A binder to this AHH domain-containing protein from Gammaproteobacteria has to fit a largely helical surface where acidic and basic side chains lie side by side, with aliphatic residues scattered among them. Charge, hydrogen bonding and shape all have to be reconciled in the same space.

The target sequence is: MQAHHVIPVDIWKKHDSFFNSIGMGGSRDSIGNGIHIPGSQAAYKEGLGKGMAVFHSSKHDNYSNIVSDEISLIKDRFNAKELTAKEARIEVKKLQMDLKRRLWSGDVPKTKCGRIY

The starting binder is an antibody Fv: VH: EVQLLESGGGLVQPGGSLRLSCAASGFTFSSYEMSWVRQAPGKGLEWVSSIRRSGILKYYADSVKGRFTISRDNSKNTLYLQMNSLRAEDTAVYYCARGGAKKTPEPSVLLVWGQGTTVTVSS VL: QAVLTQPASLSASPGASASLTCTLRSGINVGERAIYWYQQKPGSPPQYLLRYYSDSDKQQGSGVPSRFSGSKDASANAGILLISGLQSEDEADYYCMIFHGSARVFGGGTKLTVL

The two are predicted to dock like this:
Amino acid sequence: MQAHHVIPVDIWKKHDSFFNSIGMGGSRDSIGNGIHIPGSQAAYKEGLGKGMAVFHSSKHDNYSNIVSDEISLIKDRFNAKELTAKEARIEVKKLQMDLKRRLWSGDVPKTKCGRIY
Amino acid sequence: EVQLLESGGGLVQPGGSLRLSCAASGFTFSSYEMSWVRQAPGKGLEWVSSIRRSGILKYYADSVKGRFTISRDNSKNTLYLQMNSLRAEDTAVYYCARGGAKKTPEPSVLLVWGQGTTVTVSS
Amino acid sequence: QAVLTQPASLSASPGASASLTCTLRSGINVGERAIYWYQQKPGSPPQYLLRYYSDSDKQQGSGVPSRFSGSKDASANAGILLISGLQSEDEADYYCMIFHGSARVFGGGTKLTVL
Repeated sequence: MQAHHVIPVDIWKKHDSFFNSIGMGGSRDSIGNGIHIPGSQAAYKEGLGKGMAVFHSSKHDNYSNIVSDEISLIKDRFNAKELTAKEARIEVKKLQMDLKRRLWSGDVPKTKCGRIY
Repeated sequence: EVQLLESGGGLVQPGGSLRLSCAASGFTFSSYEMSWVRQAPGKGLEWVSSIRRSGILKYYADSVKGRFTISRDNSKNTLYLQMNSLRAEDTAVYYCARGGAKKTPEPSVLLVWGQGTTVTVSS
Repeated sequence: QAVLTQPASLSASPGASASLTCTLRSGINVGERAIYWYQQKPGSPPQYLLRYYSDSDKQQGSGVPSRFSGSKDASANAGILLISGLQSEDEADYYCMIFHGSARVFGGGTKLTVL
């Protein structure tokens, strides 16, 4: 089991000015952005009995692009005055929770062997 | 021309199910957030559900959460609303509506609406 | 308490002005968010009119006449749609909308009658 960023580090850096503008500049490495998932196929097979559906062992551009699109949508609503900074923080936290749920259940881009890609 | 065409409405008894469809044409469907908005007879507008471009994030009004499921098939340019455990208060015209594109000034404005499909829930 | 409250009806004469209010629930500050307005005529889906956040941050819908304008009354915690030079075709239902978190919330609508 390894700790991973739910919003990948490179995606957070891409949107760094947005996160700063809503008061989340220090939140990249917080518990809210972390999940423990298998880091190998062997650890993944051990995790199947505990309800885990994916593992992470390599680059995952498809997952990262989906996350980046969702961050961009929250950013666009904040800039359009549809969300306050507080509401935008809540939307980011909801996104993080939904991504954790999907990573746990396997509802993300993955190989038939369970690797996130 | 941009078009949204709803279908699948009808008469159903309480507790029943229906699936609504919205066929999209004239635009890149996968680039847009899509929404369902309903209007009961003689009443105002009520937002029901929205789905993001990728299908990852879905949002529901409290009145339908747990009973309705929004989905999309970007390869078929079609939006869906699966409605289960229907109640009399779900009786309405259901509109399919397109949100703004990525990086527009009004990303969430419902600019394009279908003509609606009527759902009647009655004994 | 409803998130948005609109009067059910309003009447005004041709050529006059109508001021349609949209009052936000206590705890939701009108100054912090954009107010969206939609028009709906009988038998038709709604149509977007305009968005108002501030005088420097507002947007008119495509093809919407300039006699439609938005504003806010901060003391009443309300968005306002002003329709000047009323014409008979302005007779319609008018809805305000805001985002409240991830939800879109509509007001109950105002039926405008042009007498």

All structures and binding outcomes here are computed predictions, not measurements. Numbering runs sequentially along each chain and follows no antibody scheme. Binder residues carry VH or VL, and unprefixed residues are the target's. Each mutant is made from, and compared with, the best design so far, called the parent.

The first mutant pairs VH p.Ile56Trp in CDR-H2 with VL p.Arg51Asp in the framework. VH Ile56 rests against Arg102 and makes a backbone hydrogen bond to it, while VL Arg51 hydrogen-bonds to the Ala80 backbone. If you make both swaps, predicted binding goes down. The tryptophan keeps the backbone bond and reaches Ile66, Val108 and Pro109, but the aspartate finds no lasting partner, and the salt bridge from VH Lys102 to Asp69 disappears. The losses may outweigh the added packing, though neither swap can be blamed alone.

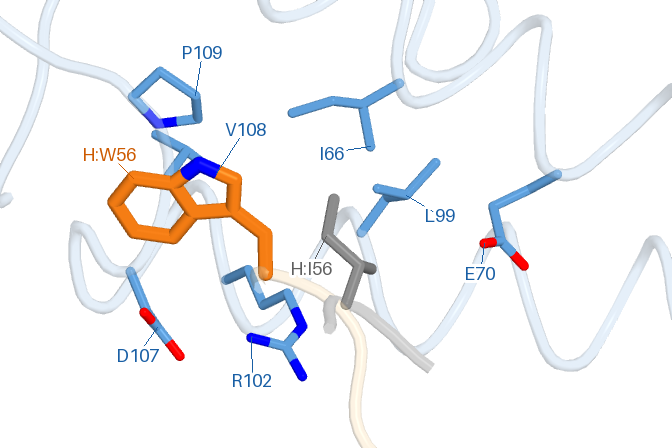
VH p.Ile56Trp is shown near Ile66, Arg102, Val108 and Pro109, with the old side chain gray, the new one orange and target residues blue. Dashes in these pictures mark polar contacts in a single prediction; some don't hold up in repeat predictions, and the text doesn't count them.

Next come VH p.Arg53Gln in CDR-H2 and VH p.Ser108Asp in CDR-H3. The arginine only grazes Asp69, and the serine hydrogen-bonds to Arg77 and Glu82. Once these swaps are in place, binding is expected to stay about level with the parent, which is retained. The glutamine meets Leu73, and the aspartate forms a salt bridge with Arg77 while sitting close to the like-charged Glu82. Attraction and repulsion may roughly cancel.

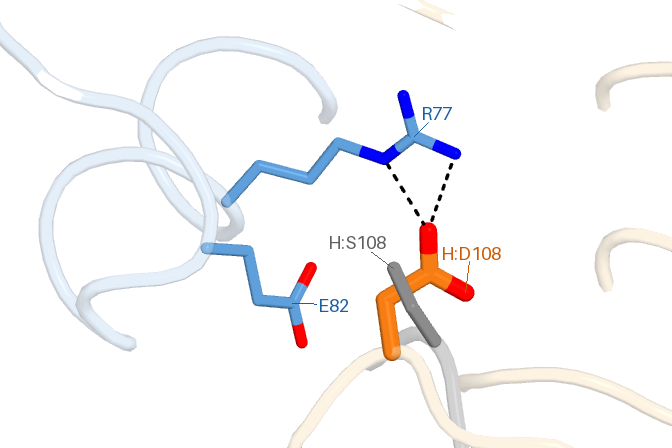
VH p.Ser108Asp is shown with Arg77 and Glu82.

VH p.Ser108Lys replaces the same serine, together with VL p.Tyr36Trp in CDR-L1, where the tyrosine lies against Glu82 and hydrogen-bonds to it. Swapped into the parent, the pair is predicted to impair binding severely. No reliable bound arrangement emerges, so contacts cannot explain the result. Crowding around Glu82 by the larger side chains is one possibility.

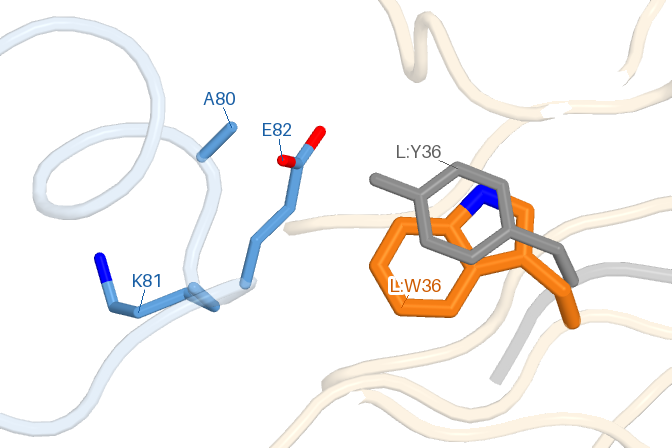
VL p.Tyr36Trp is shown with Ala80, Lys81 and Glu82.

VH p.Arg52Thr changes a CDR-H2 arginine that touches Glu70 and Leu73, forms a salt bridge with Glu70 and lies near Arg77. The binder bearing this swap is predicted to engage the target more tightly, and it becomes the parent. Threonine keeps the packing and hydrogen-bonds to Glu70, probably gaining by removing a positive charge beside Arg77. Neighbouring contacts shift too: VH Gly55 gains a backbone bond to Arg102 and VH Ile56 reaches Glu70 and Leu99, although VH Glu33 loses its salt bridge with Arg77.

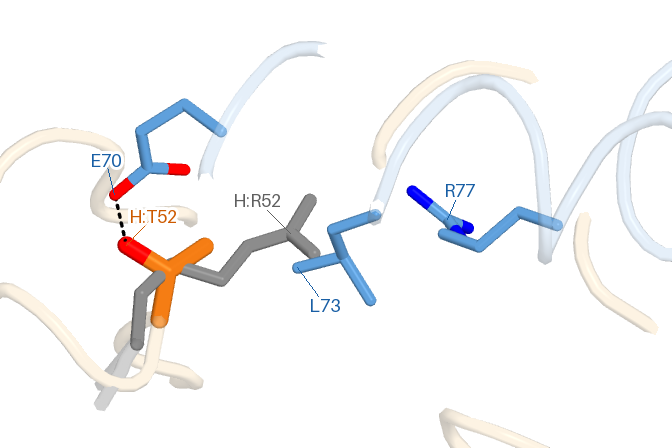
VH p.Arg52Thr is shown with Glu70, Leu73 and Arg77.

VH p.Ser108His puts a ring in place of the hydroxyl that bonds to Arg77 and Glu82. If you make this swap, modelled binding goes down. Histidine touches both residues without hydrogen-bonding to either, and the adjacent VH Pro107 loses contact with them. The ring seems too bulky for the loop to sit as before.

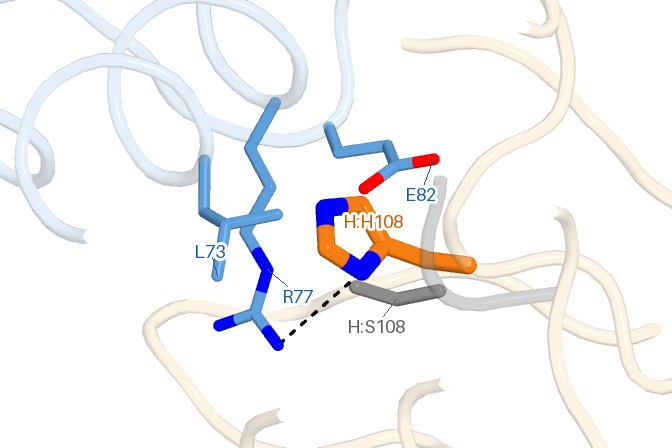
VH p.Ser108His is shown with Leu73, Arg77 and Glu82.

VH p.Ser108Arg exchanges that serine, with its bonds to Arg77 and Glu82, for a long cation. Once this mutant is considered, binding is expected to decrease relative to the parent. The arginine pairs with Glu82 but brings like charge to Arg77, and VH Pro107 comes away from Asp76, Arg77 and Glu82. The salt bridge apparently cannot repay the repulsion and lost packing.

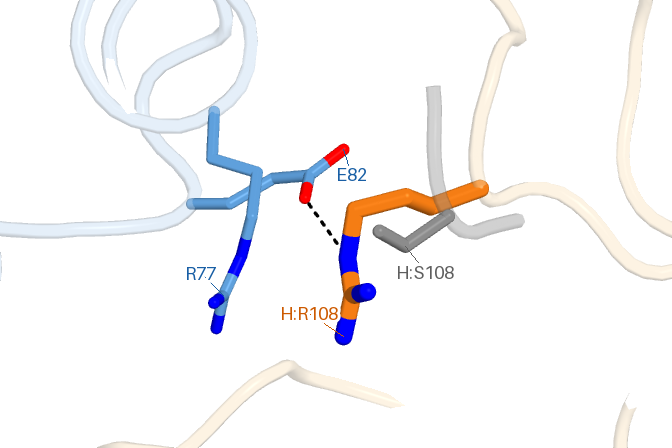
VH p.Ser108Arg is shown with Arg77 and Glu82.

VL p.Arg104Glu reverses the charge of a CDR-L3 arginine that sits close to Arg77. Swapped into the parent, it is predicted to impair binding. The glutamate makes no stable target contact. VH Glu33 regains its bridge to Arg77, but VH Arg53 loses the one it has formed with Asp69, and VH Gly55 loses its bond to Arg102. Relieving a local repulsion may thus unsettle contacts elsewhere.

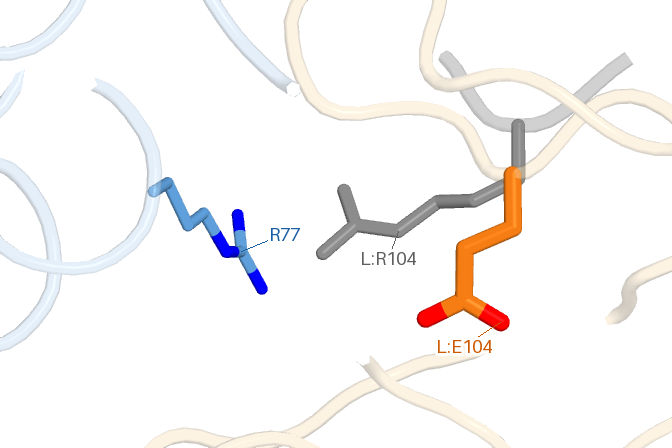
VL p.Arg104Glu is shown with Arg77.

VH p.Leu57Met alters a CDR-H2 leucine that, in the parent, lies against Lys94, Leu95 and Asp98. The binder bearing it is predicted to engage the target more tightly, and the swap is carried forward. Methionine touches the same residues, and VH Ile56 loses Leu99, so the contacts alone do not explain the gain. A flexible, unbranched chain may fit better against Leu95 and the carbon portions of its charged neighbours.

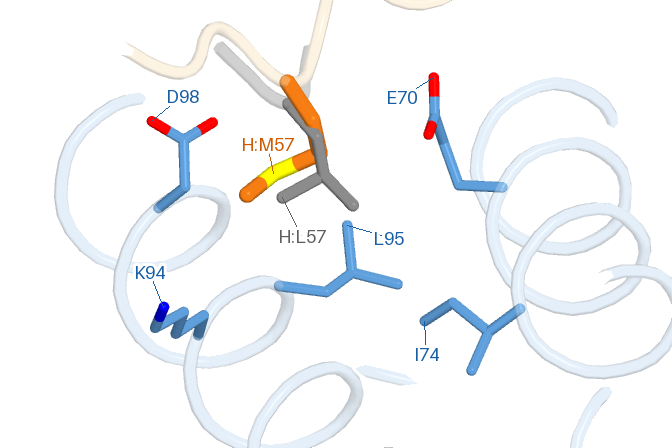
VH p.Leu57Met is shown with Lys94, Leu95 and Asp98.

VH p.Ser54Asn replaces a CDR-H2 serine that hydrogen-bonds to Glu70. If you make this swap, predicted binding stays roughly put, and the parent is kept. Asparagine bonds to Asp69 instead, which looks like an even trade between adjacent carboxylates.

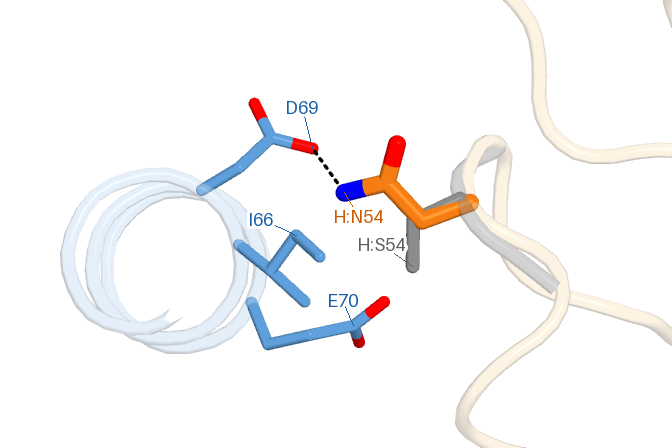
VH p.Ser54Asn is shown with Ile66, Asp69 and Glu70.

VH p.Ile56Lys comes with VL p.Glu32Thr in CDR-L1. The isoleucine now nestles among Ile66, Glu70 and Arg102, while the glutamate merely brushes Thr84. Once both swaps are made, binding is expected to decrease. The lysine forms a salt bridge with Asp107 but lies against the positive Arg102, and VH Thr52 and VH Ser54 lose their bonds to Glu70. VL Thr32 remains peripheral, so the lysine is the likelier cause, though it is not tested alone.

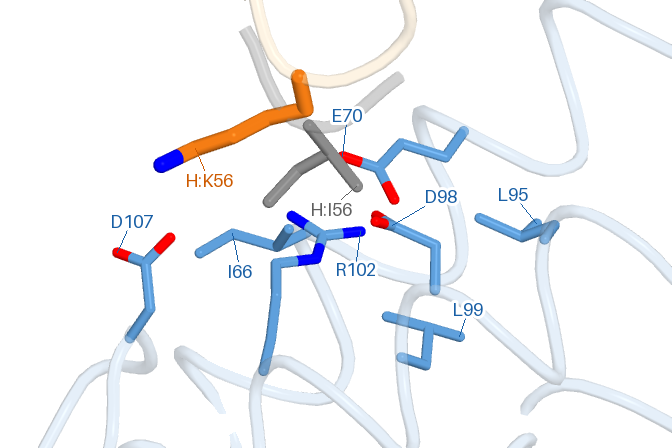
VH p.Ile56Lys is shown with Ile66, Glu70, Arg102 and Asp107.

Another mutant combines VH p.Pro107Tyr in CDR-H3 with VL p.Phe99Asn in CDR-L3. The proline fits against Asp76, Arg77, Ala80 and Glu82, and the phenylalanine leans on Glu82. Swapped into the parent, these changes impair computed binding. The asparagine hydrogen-bonds to Glu82, but the tyrosine finds no settled contact. The links from VH Lys102 to Asp69, VH Lys103 to Asp76 and VH Ser108 to Arg77 also go, suggesting that the pair disturbs much of CDR-H3.

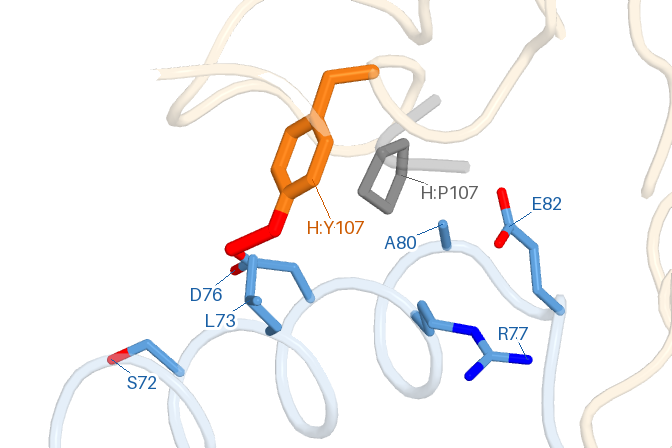
VH p.Pro107Tyr is shown with Asp76, Arg77, Ala80 and Glu82.

VL p.Ser102His changes a CDR-L3 serine that hydrogen-bonds to Lys94 in the parent. The binder bearing it is predicted to engage the target less tightly. Histidine keeps that bond and no other contact changes, which leaves the decline unexplained.

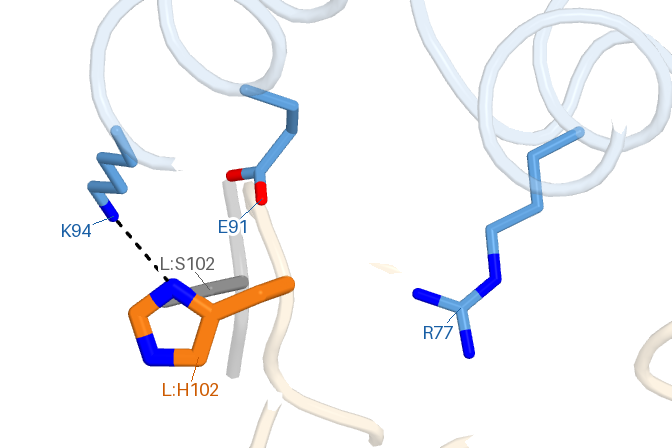
VL p.Ser102His is shown with Arg77, Glu91 and Lys94.

VH p.Met57Phe and VH p.Pro107Thr together alter the methionine on Lys94, Leu95 and Asp98 and the proline on Asp76, Arg77, Ala80 and Glu82. If you make both swaps, predicted binding goes down. Phenylalanine leaves Lys94 and adds Ile66, Glu70 and Leu99, while VH Thr52 and VH Ser54 lose their bonds to Glu70. VH Thr107 only skims Ala80 and Glu82. Crowding by the ring, loss of the proline's fit, or both could be responsible.

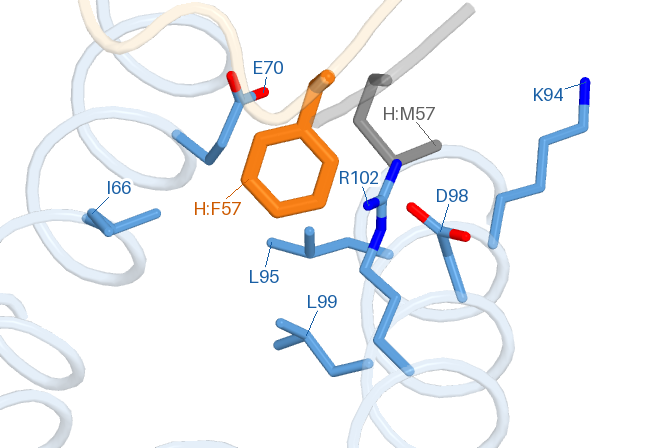
VH p.Met57Phe is shown with Ile66, Glu70, Leu95, Asp98 and Leu99.

VH p.Met57Ile places a beta-branched residue where methionine meets Lys94, Leu95 and Asp98. Once this mutant is considered, binding is expected to fall below the parent's. Isoleucine keeps those neighbours and VH Tyr59 gains contact with Lys94, but VL Ser102 loses its bond to that lysine. As with leucine, a branched shape may fit this patch less well.

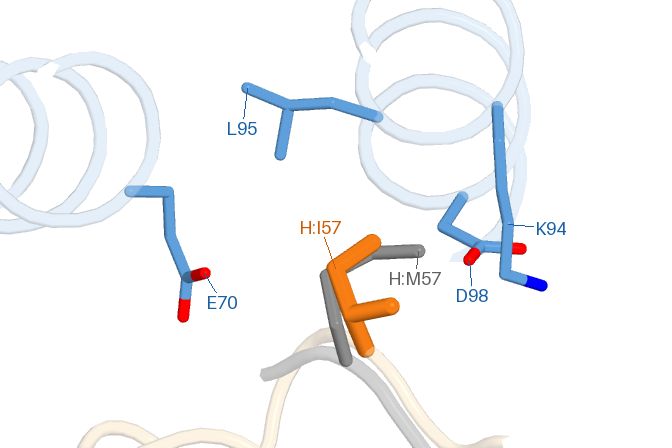
VH p.Met57Ile is shown with Lys94, Leu95 and Asp98.

VH p.Met57Phe is then paired with VH p.Pro107Ser, again replacing the methionine beside Leu95 and the proline that spans Asp76 to Glu82. Swapped into the parent, the pair is predicted to impair binding. The ring again reaches Ile66, Glu70 and Leu99, VH Ser54 and VH Ile56 let go of Glu70, and VH Ser107 holds no lasting contact. The ring may be displacing its neighbours, but its effect cannot be separated from the loss of proline.

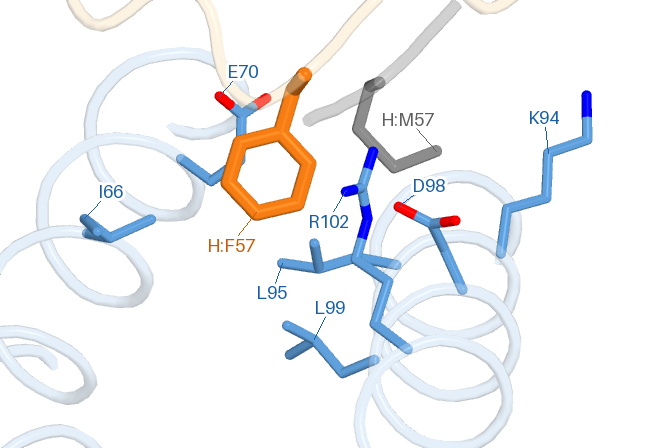
VH p.Met57Phe is shown with Ile66, Glu70, Lys94, Leu95 and Leu99.

VH p.Leu110Met in CDR-H3 accompanies VL p.Gly101Tyr in CDR-L3. The leucine has no persistent target contact, and the glycine makes a backbone hydrogen bond to Glu87. The binder bearing both is predicted to engage the target more tightly, and it becomes the parent. Tyrosine keeps the backbone bond and lies against Glu87 and Ile90, while VH Ser108 gains packing against Arg77. The newly covered surface is a plausible reason, although the methionine, still without a regular target contact, could help indirectly.

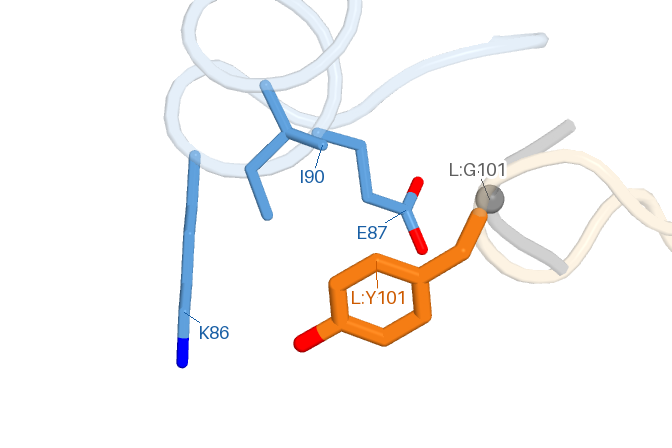
VL p.Gly101Tyr is shown with Lys86, Glu87 and Ile90.

VH p.Thr52Tyr is combined with VL p.Ala34Tyr in CDR-L1. The threonine bonds to Glu70 and touches both it and Leu73, while the alanine scarcely reaches Lys81. If you make these swaps, predicted binding drops sharply. VH Tyr52 keeps Leu73 but trades Glu70 for a hydrogen bond to Arg77, and VL Tyr34 settles against Lys81. VH Arg53 loses Asp69 and VL Arg51 loses Ala80, suggesting that the added bulk pries existing contacts apart.

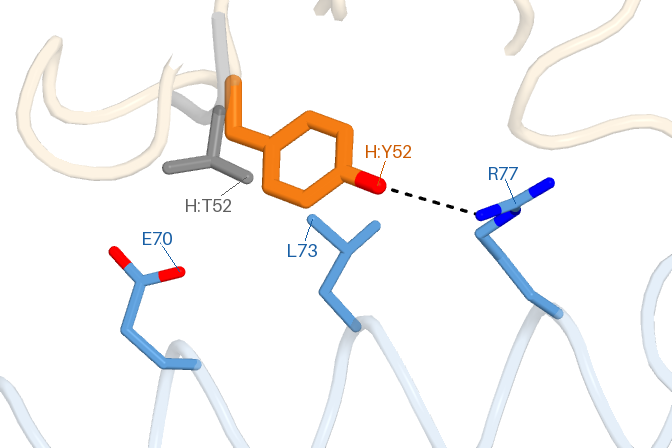
VH p.Thr52Tyr is shown with Glu70, Leu73 and Arg77.

The best design overall carries VH p.Arg52Thr, VH p.Leu57Met, VH p.Leu110Met and VL p.Gly101Tyr. It is predicted to bind far better than the starting Fv, and its interface is modelled with confidence.

Its sequence is: VH: EVQLLESGGGLVQPGGSLRLSCAASGFTFSSYEMSWVRQAPGKGLEWVSSITRSGIMKYYADSVKGRFTISRDNSKNTLYLQMNSLRAEDTAVYYCARGGAKKTPEPSVMLVWGQGTTVTVSS VL: QAVLTQPASLSASPGASASLTCTLRSGINVGERAIYWYQQKPGSPPQYLLRYYSDSDKQQGSGVPSRFSGSKDASANAGILLISGLQSEDEADYYCMIFHYSARVFGGGTKLTVL

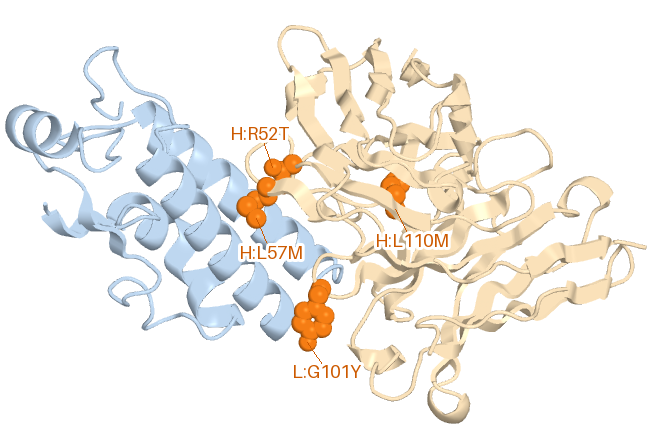
The final complex is shown with the target pale blue, the binder pale orange and the side chains that differ from the start as orange spheres.

In CDR-H2, the predictions favor small polar side chains facing Asp69 and Glu70: threonine at VH 52, and serine or asparagine at VH 54. Beside them they favor isoleucine at VH 56, against Ile66 and Arg102, and flexible methionine over leucine or isoleucine at VH 57. In CDR-H3 they favor proline at VH 107 and a small hydrogen-bonding residue at VH 108, where serine serves both Arg77 and Glu82. There is room for a ring at VL 101, where tyrosine covers Glu87 and Ile90, though its benefit is seen only alongside VH Met110. Salt bridges complete the interface, from VH Arg53 and VH Lys102 to Asp69, VL Arg33 to Glu87, and VL Asp57 to Lys81.

The predictions disfavor large or positive residues at VH 108, histidine at VL 102 and charge reversal at VL 104. On the weaker evidence of paired swaps, they also disfavor replacing VH Pro107 or VL Arg51, lysine at VH 56, and aromatic rings at VH 52, VH 56 or VH 57. Above all, they favor additions that leave the hydrogen bonds to Glu70 and the close fit around Arg77 and Glu82 intact.